# Side-chain replacements in a minibinder against a ChrR-like cupin domain

The surface that this minibinder covers is built mainly from strands bearing valine, proline and leucine side chains, together with a glycine-containing turn and several polar and charged residues. It belongs to a ChrR-like cupin domain-containing protein from Actinomycetota.

Target sequence: MGRVWIDFIHLKDAPVVPTLLGGLVLESRSLAEGATSQSGRLAAVDGSGWTRVASIPAGAIIEEHHVGAHVRAYLIAGKVQTSEGIFAQGLFLEVFPGGVFPRLEVLYQSELFLSVEGNYDAQVPPSQAPTVINHVNSAQWRSAVVKDLPAGAARKPLGDHDEFGAGILGVLPGWDSPFDEWHTFSEEIFILTGSMSTSFGVMKAGDYLSHPAGSDTNHGPVFSHDGSTMLVLRHGPIGNTYVPAPQSELERVRGLD

Starting binder, 87 residues: MKDATLSLGGRTVPAKAKIKKDDDDNKLIIWFTLNGQKVKLEFETDDDDFDITADTKVKLTYVDSDGDEKEFKFKASIIGGFKLKED

Here is the predicted structure of the unmutated complex.
């Protein structure tokens, strides 16, 4: 993953950029951008990916199209029609490199979270894995699968694989994680509801972070005063290391609310 | 102005292209229609060879479904995955 470390950013403060999707020019907010890997005289080269929230007006049609990248999308607001039915907020799409992004007929003004890993327009062999159309209401709350995660958290899996994962994490009011941690995977989190106090401040609905993998990117305790639900994307295999956080840091983070 | 073919977002559309040079900058200008929207792309560089890089300044102008003109200014890396071929 080519994304840089982002403590967190508010969606409303993210730069407005265009996103070209299925034959449309969409106004979008840039949460994270990957590095560009190449240049050319009459071509622009997409970098290693990006994360954006696209605004899509009612009546718009995103045409079916092939993608060269791993695309994960989440409908954070609105309503769309697909070949498999009509879905409101909570629609999850996963398209693998060489796969097909489905046709979407946008029924209400919609906000679509898009996480793209790789070059969206690369020409690659057809995917062996089918495009996934899923919805949070079709997933069950399950025990969080991360060893040593404190009690009071649950997860809805949306797209889990050995080398990457997507799900909704839910935490109860008063939940905390009193640890510094680092992990072997890169992580993106988008807060859907509620709040989380972190070492970098209080994240609320619409806040986004990107934390690359590595032992030198340690990040500390988390506390949720009112509880929270969040979209969590993993890039890389599961592997977490936890150590107790300093007591002063734990007290500081718990007091940010 | 020349006839061209633009590959964009996995689609291929007819386009018009023009190179404009003046004392302070050079522009590659591309006009096309995407799903009923008229779109203009302008790549600006002080490089006489028109090498487009991730940091090349781009202006995108289009007319939305209400007839309102919209404009974005950004780096070329934002719209990656296009290729222009002169016919």
């Amino acid at each position: 993953m080519g994304r840089v470390w982002i403590d967190f950013i508010h969606l409303k403060d993210a730069p407005v950029v265009p996103t070209l999707l299925g034959g449309l020019v969409l106004e979008s907010r840039s949460l994270a951008e990957g590095a560009t890997s190449q240049s050319g005289r009459l071509a622009a080269v997409d970098g290693s990916g990006w994360t954006r929230v696209a605004s899509i007006p009612a009546g718009a049609i995103i045409e079916e199209h092939h993608v060269g990248a791993h695309v994960r999308a989440y409908l954070i607001a609105g309503k769309v029609q697909t070949s498999e039915g009509i879905f409101a907020q909570g629609l999850f799409l996963e398209v693998f490199p060489g796969g097909v992004f489905p046709r979407l007929e946008v029924l209400y003004q919609s906000e679509l979270f898009l996480s793209v890993e790789g070059n969206y327009d690369a020409q690659v062999p057809p995917s062996q894995a089918p495009t996934v159309i899923n919805h949070v209401n079709s997933a069950q709350w399950r025990s969080a699968v991360v060893k040593d995660l404190p009690a009071g958290a649950a997860r809805k899996p949306l797209g889990d694989h050995d080398e990457f994962g997507a799900g909704i994490l839910g935490v109860l009011p008063g939940w905390d994680s009193p640890f510094d941690e680092w992990h072997t995977f890169s992580e993106e989190i988008f807060i859907l509801t509620g709040s989380m106090s972190t070492s970098f401040g209080v994240m609320k609905a619409g806040d986004y972070l990107s934390h690359p993998a590595g032992s030198d990117t340690n990040h500390g305790p988390v506390f949720s005063h009112d509880g929270s639900t969040m979209l969590v994307l993993r890039h890389g295999p599961i592997g977490n290391t936890y150590v107790p956080a300093p007591q002063s840091e734990l007290e500081r983070v718990r007091g940010l609310d | 102005m020349k006839d061209a073919t633009l590959s964009l977002g996995g689609r291929t559309v007819p386009a018009k292209a023009k190179i404009k040079k003046d004392d302070d900058d050079n522009k590659l200008i591309i006009w096309f229609t995407l799903n009923g929207q008229k779109v203009k792309l302008e790549f600006e560089t002080d490089d006489d060879d028109f090498d487009i890089t991730a940091d090349t300044k781009v202006k995108l102008t289009y007319v939305d479904s209400d007839g309102d003109e919209k404009e974005f200014k950004f780096k070329a890396s934002i719209i990656g995955g296009f290729k222009l071929k002169e016919d």

All structures and binding outcomes described here are computational estimates, and none has been measured.

In the starting model, binder Leu60, Phe72 and Phe74 gather around target Pro18, while binder Leu8 meets target Leu20 and binder Tyr62 meets target Val25. The backbone of the binder's Gly9–Gly10 loop hydrogen-bonds to target Asp121. Each variant is compared with the baseline, the best design so far, which is initially this starting sequence.

## F74Y

Predicted binding after F74Y is greatly reduced. Phe74, on binder strand 6, rests against the nonpolar ring of target Pro18, whereas the tyrosine variant cannot be placed reliably on the target. The added hydroxyl may lack room or a hydrogen-bonding partner. Phe74 stays.

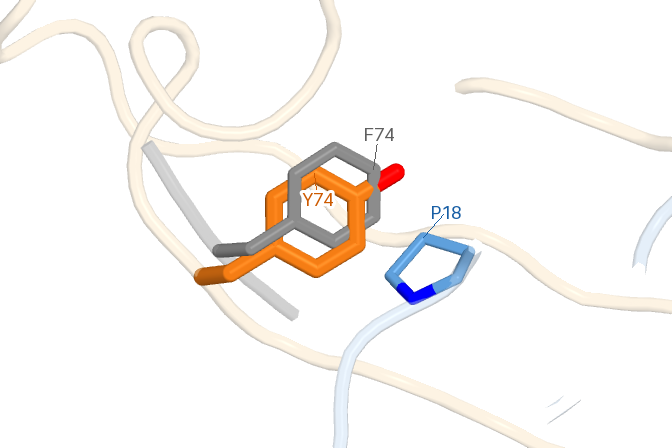
F74Y beside target Pro18, with the old side chain gray, the new one orange and target residues blue. Throughout, dashed lines are the polar contacts of just the one model drawn; some don't hold up in repeat predictions, and the text doesn't count them.

## L8V

The binder bearing L8V is predicted to stick to the target far better than the baseline. Position 8, on binder strand 1, touches target Leu20 with either side chain, but its surroundings change. Binder Gly9 gains a backbone-to-backbone hydrogen bond with target Gly22, binder Arg11 also meets Gly22, and binder Phe32 reaches Leu20. Meanwhile, binder Phe82 leaves target Ala43, and binder Leu84 loses its backbone hydrogen bond to target Leu42.

Valine is shorter than leucine and well suited to strands, so it plausibly lets the neighboring loop settle against the target's turn. L8V joins the baseline.

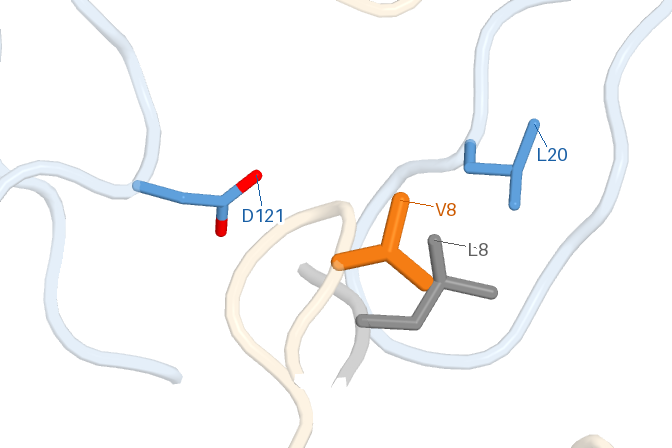
L8V with target Leu20 and Asp121.

## I78W

One would expect the I78W variant to bind much more weakly than the baseline. Ile78, in a binder loop, lies against target Val17 and Glu33, with its backbone hydrogen-bonded to target Arg52. Tryptophan keeps that bond and the Val17 contact but exchanges Glu33 for target Pro15, and the binder shifts position. The indole ring seems too bulky for the original fit, and Ile78 is retained.

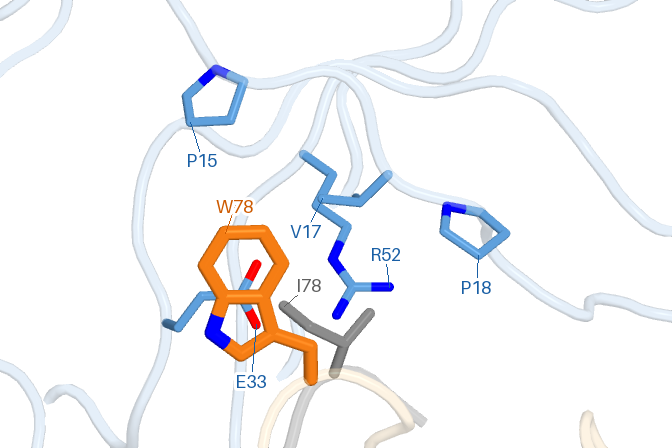
I78W among target Pro15, Val17, Pro18, Glu33 and Arg52.

## L60Y

With L60Y, the binder's modelled grip is far worse. Leu60, on binder strand 5, contacts target Pro18, but with tyrosine no dependable complex emerges. A large, rigid ring probably fits poorly in the space that leucine occupies. The baseline keeps Leu60.

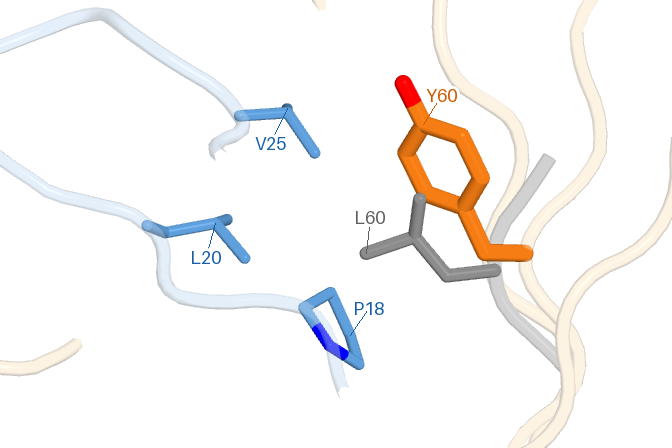
L60Y laid onto the baseline's pose, near target Pro18, Leu20 and Val25.

## R11Y

For the R11Y variant, the computed strength of binding shrinks. Arg11, on binder strand 2, touches target Gly22, and tyrosine extends this contact to target Gly23 and Glu63. The wider contact does not explain the decline, although a stiff ring may adapt poorly to the turn. The replacement is not carried forward.

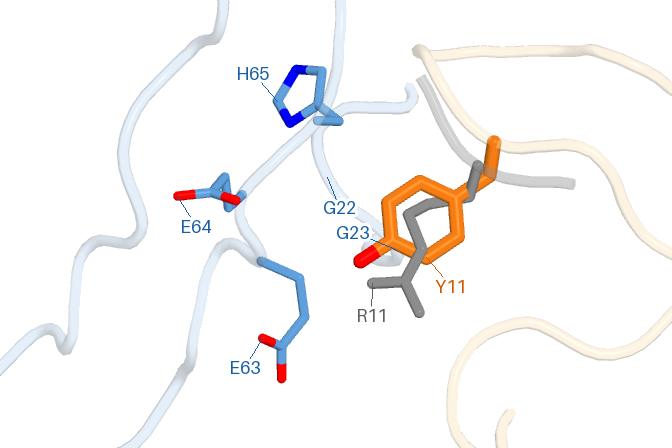
R11Y with target Gly22, Gly23 and Glu63 through His65.

## G9V

Binding after G9V is predicted to fall sharply. The backbone of binder loop residue Gly9 hydrogen-bonds to target Gly22 and Asp121. Valine keeps the Asp121 bond and touches target Leu20 and Tyr120, but loses the bond to Gly22. Binder Arg11 also parts from Gly22, and binder Phe32 from Leu20.

New contacts from binder Ala54, Ile78 and Leu84 to target Ser37, Pro18 and Leu42, respectively, do not compensate. The loop probably needs glycine's small size or conformational freedom to approach the turn. Gly9 remains.

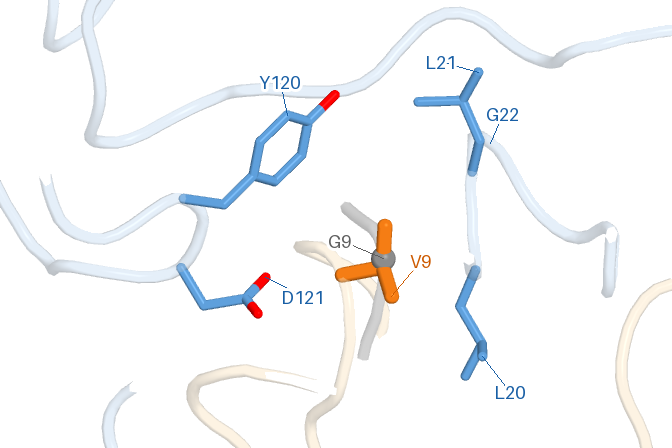
G9V with target Leu20, Leu21, Gly22, Tyr120 and Asp121.

## K83S

The binder bearing K83S is expected to hold the target far less well than the baseline. Lys83, on binder strand 7, only grazes target Asp121 and Gln123, yet the serine variant has no well-defined bound position. Such light contacts do not explain the result, though lysine's positive charge may help near the aspartate. Lys83 is kept.

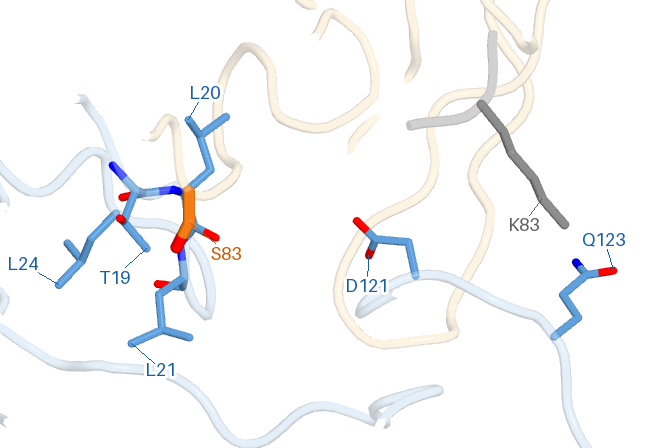
K83S superimposed on the baseline's pose, with target residues including Asp121 and Gln123.

## Y62F

One would expect much weaker binding from Y62F than from the baseline. Tyr62, on binder strand 5, leans against target Val25. Phenylalanine removes only the hydroxyl, yet the binder's placement becomes uncertain. No hydrogen bond from that hydroxyl to the target is evident, so its role is unexplained. Tyr62 stays.

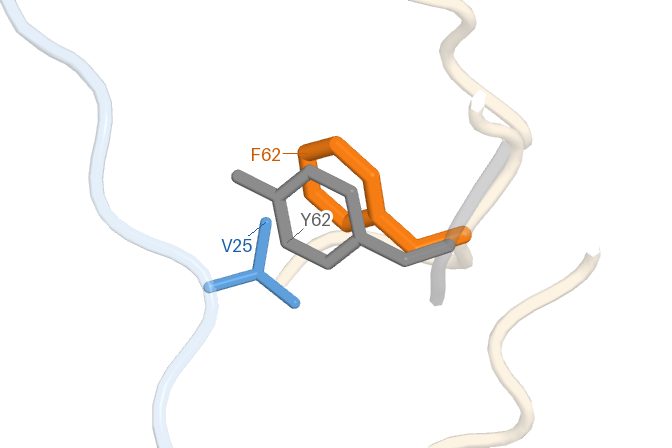
Y62F laid onto the baseline's pose beside target Val25.

## L60F

With L60F, the predicted hold on the target is far poorer. Phenylalanine preserves binder Leu60's contact with target Pro18 and adds target Leu20 and Val25, but binder Phe32 loses its own contact with Leu20. Taken with L60Y, this suggests that an aromatic ring crowds the site, with or without a hydroxyl. Leucine is again retained.

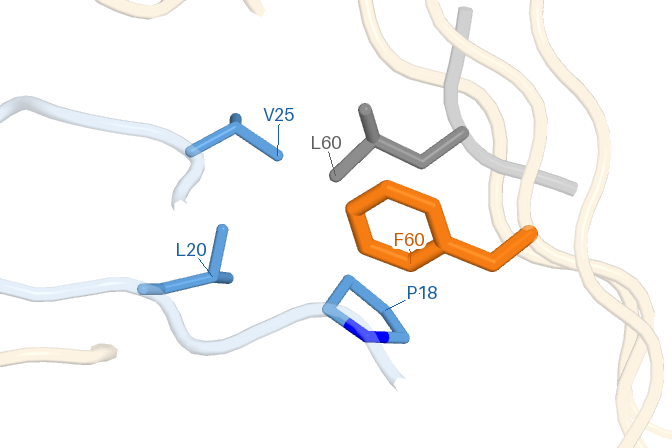
L60F with target Pro18, Leu20 and Val25.

## R11M

For the R11M variant, the predicted strength of binding grows. Where binder Arg11 touches target Gly22, methionine also covers target Gly23 and Glu63. Elsewhere, binder Phe72 loses contact with target Val16.

Tyrosine at position 11 reaches the same residues with the opposite outcome, so reach alone cannot be the reason. A slender, flexible, nonpolar chain may simply conform better to the glycine turn. R11M joins L8V in the baseline.

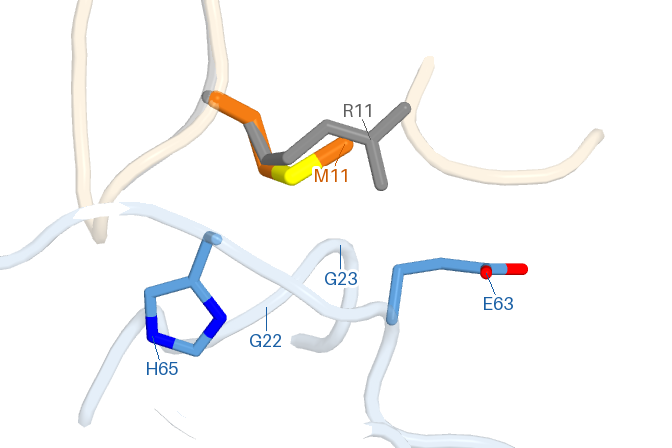
R11M with target Gly22, Gly23, Glu63 and His65.

## I19F

Computed binding after I19F is essentially unchanged. Ile19, on binder strand 2, has no consistent partner on the target, whereas phenylalanine meets target Arg41 and Leu42. Binder Glu86 also reaches Leu42, but binder Lys2 comes near the similarly charged Arg41. Repulsion may offset the new packing, or this patch may contribute little. The baseline stands.

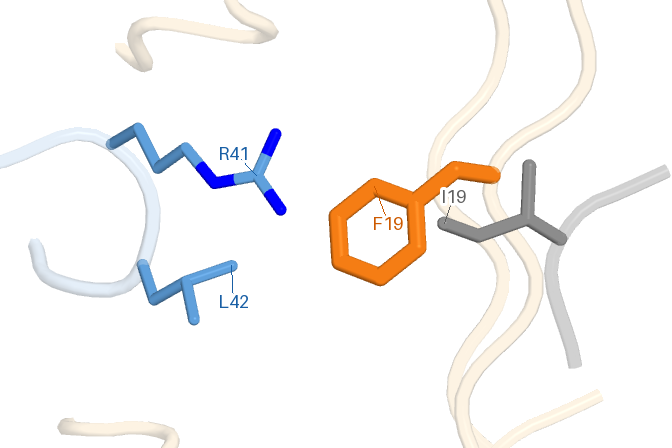
I19F beside target Arg41 and Leu42.

## E86L

The binder bearing E86L is predicted to stick about as well as the baseline. Glu86, on binder strand 7, makes no lasting contact with the target, while leucine finds target Leu42. As with I19F, extra nonpolar contact here appears to offer little, and the replacement is not adopted.

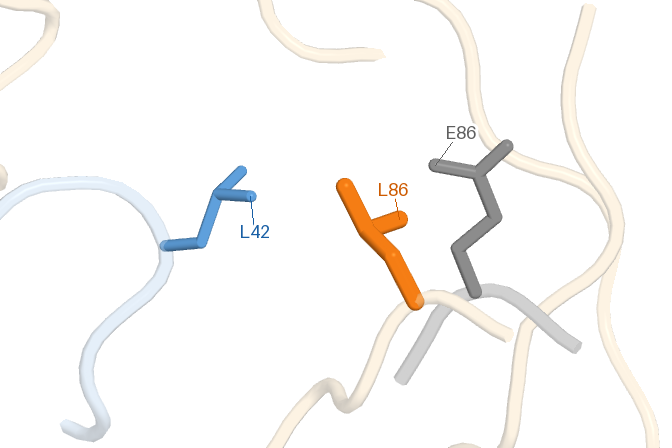
E86L beside target Leu42.

## L34E

One would expect the L34E variant to bind more weakly than the baseline. Both side chains, on binder strand 3, touch target Gly23. With glutamate, binder Asn35 gains contact with target Leu24 and binder Leu60 with target Val25, but binder Met11 loses Gly23. A carboxylate is probably costly to draw out of water beside a glycine that offers no countercharge. Leu34 remains.

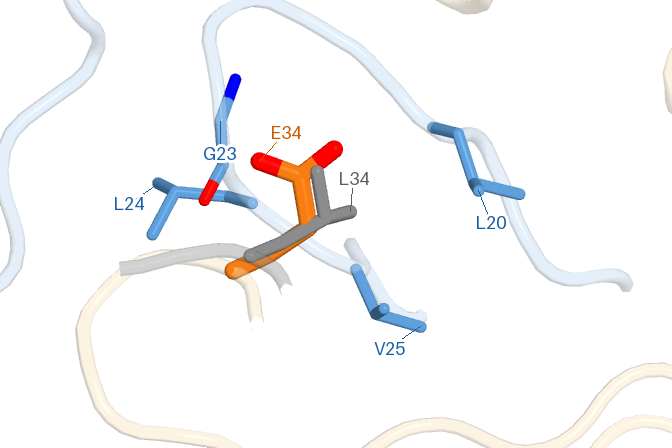
L34E with target Leu20, Gly23, Leu24 and Val25.

## G10I

With G10I, the modelled grip is much weaker. Binder Gly10 hydrogen-bonds through its backbone to target Asp121, and the isoleucine variant yields no trustworthy arrangement of the two proteins. A branched side chain may distort the loop or collide with the target. Gly10 is kept.

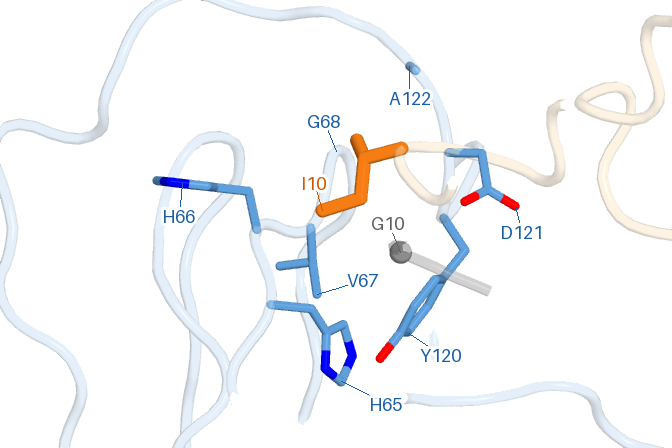
G10I superimposed on the baseline's pose, with target His65 through Gly68 and Tyr120 through Ala122.

## G9Y

For the G9Y variant, the expected strength of binding drops steeply. Tyrosine touches target Thr19, Leu20, Trp50 and Tyr120, hydrogen-bonds to target Arg52 and preserves the backbone bond to target Asp121. However, binder Gly9's bond to target Gly22 disappears, and binder Met11 leaves target Glu63. G9V loses the same bond, suggesting that close backbone approach matters more here than added side-chain contact. Gly9 stays.

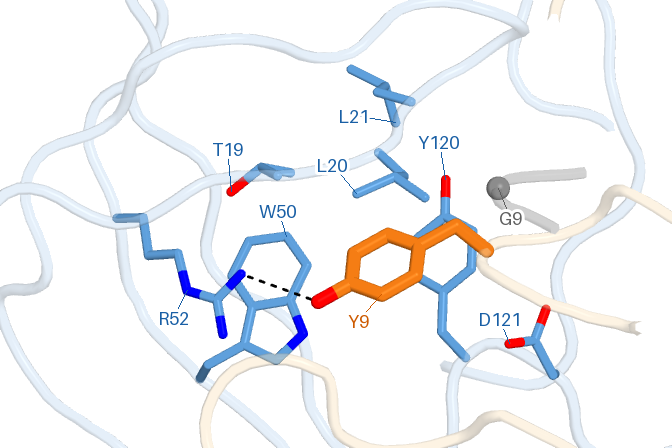
G9Y with target residues including Thr19, Leu20, Trp50, Arg52, Tyr120 and Asp121.

## The resulting design: L8V and R11M

The best design of the series carries L8V and R11M. It is predicted to bind far better than the starting sequence, and its interface is modelled with confidence.

Final sequence: MKDATLSVGGMTVPAKAKIKKDDDDNKLIIWFTLNGQKVKLEFETDDDDFDITADTKVKLTYVDSDGDEKEFKFKASIIGGFKLKED

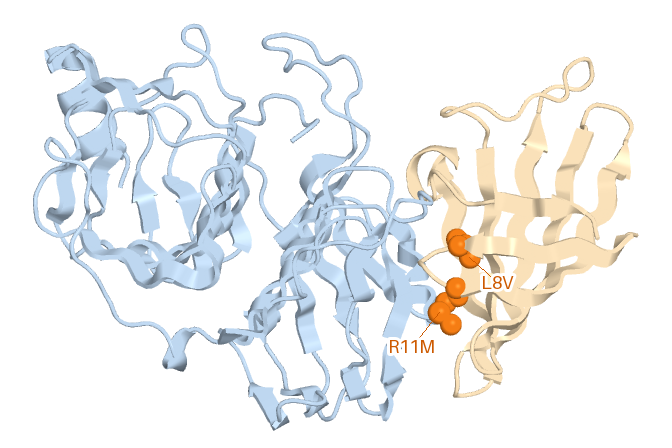
The whole final complex, with the target pale blue, the binder pale orange and the side chains changed by L8V and R11M as orange spheres.

## What this target wants from a binder

The predictions favor closely fitted, largely nonpolar side chains along the target segment from Val17 to Val25. Binder Leu60, Phe72 and Phe74 surround target Pro18, and binder Val8, Phe32 and Leu60 cover target Leu20. Binder Ile78 meets target Val17 while its backbone bonds to target Arg52, and binder Tyr62 meets target Val25.

Around the target's Gly22–Gly23 turn, the favored binder has a compact valine at position 8, a flexible methionine at 11 and a nonpolar leucine at 34, with Asn35 hydrogen-bonding to the Gly23 backbone. Its glycines at 9 and 10 supply backbone bonds to target Asp121 and, from Gly9, to target Gly22.

The predictions disfavor giving the binder bulk at 9 or 10, aromatic rings at 11, 60 or 78, a hydroxyl on Phe74 or a negative charge at 34. They also favor keeping binder Lys83 and the hydroxyl of binder Tyr62, for reasons the contacts leave open. Extra packing near target Leu42 brings no clear predicted gain, so fit at the central patch appears to matter more than a wider interface.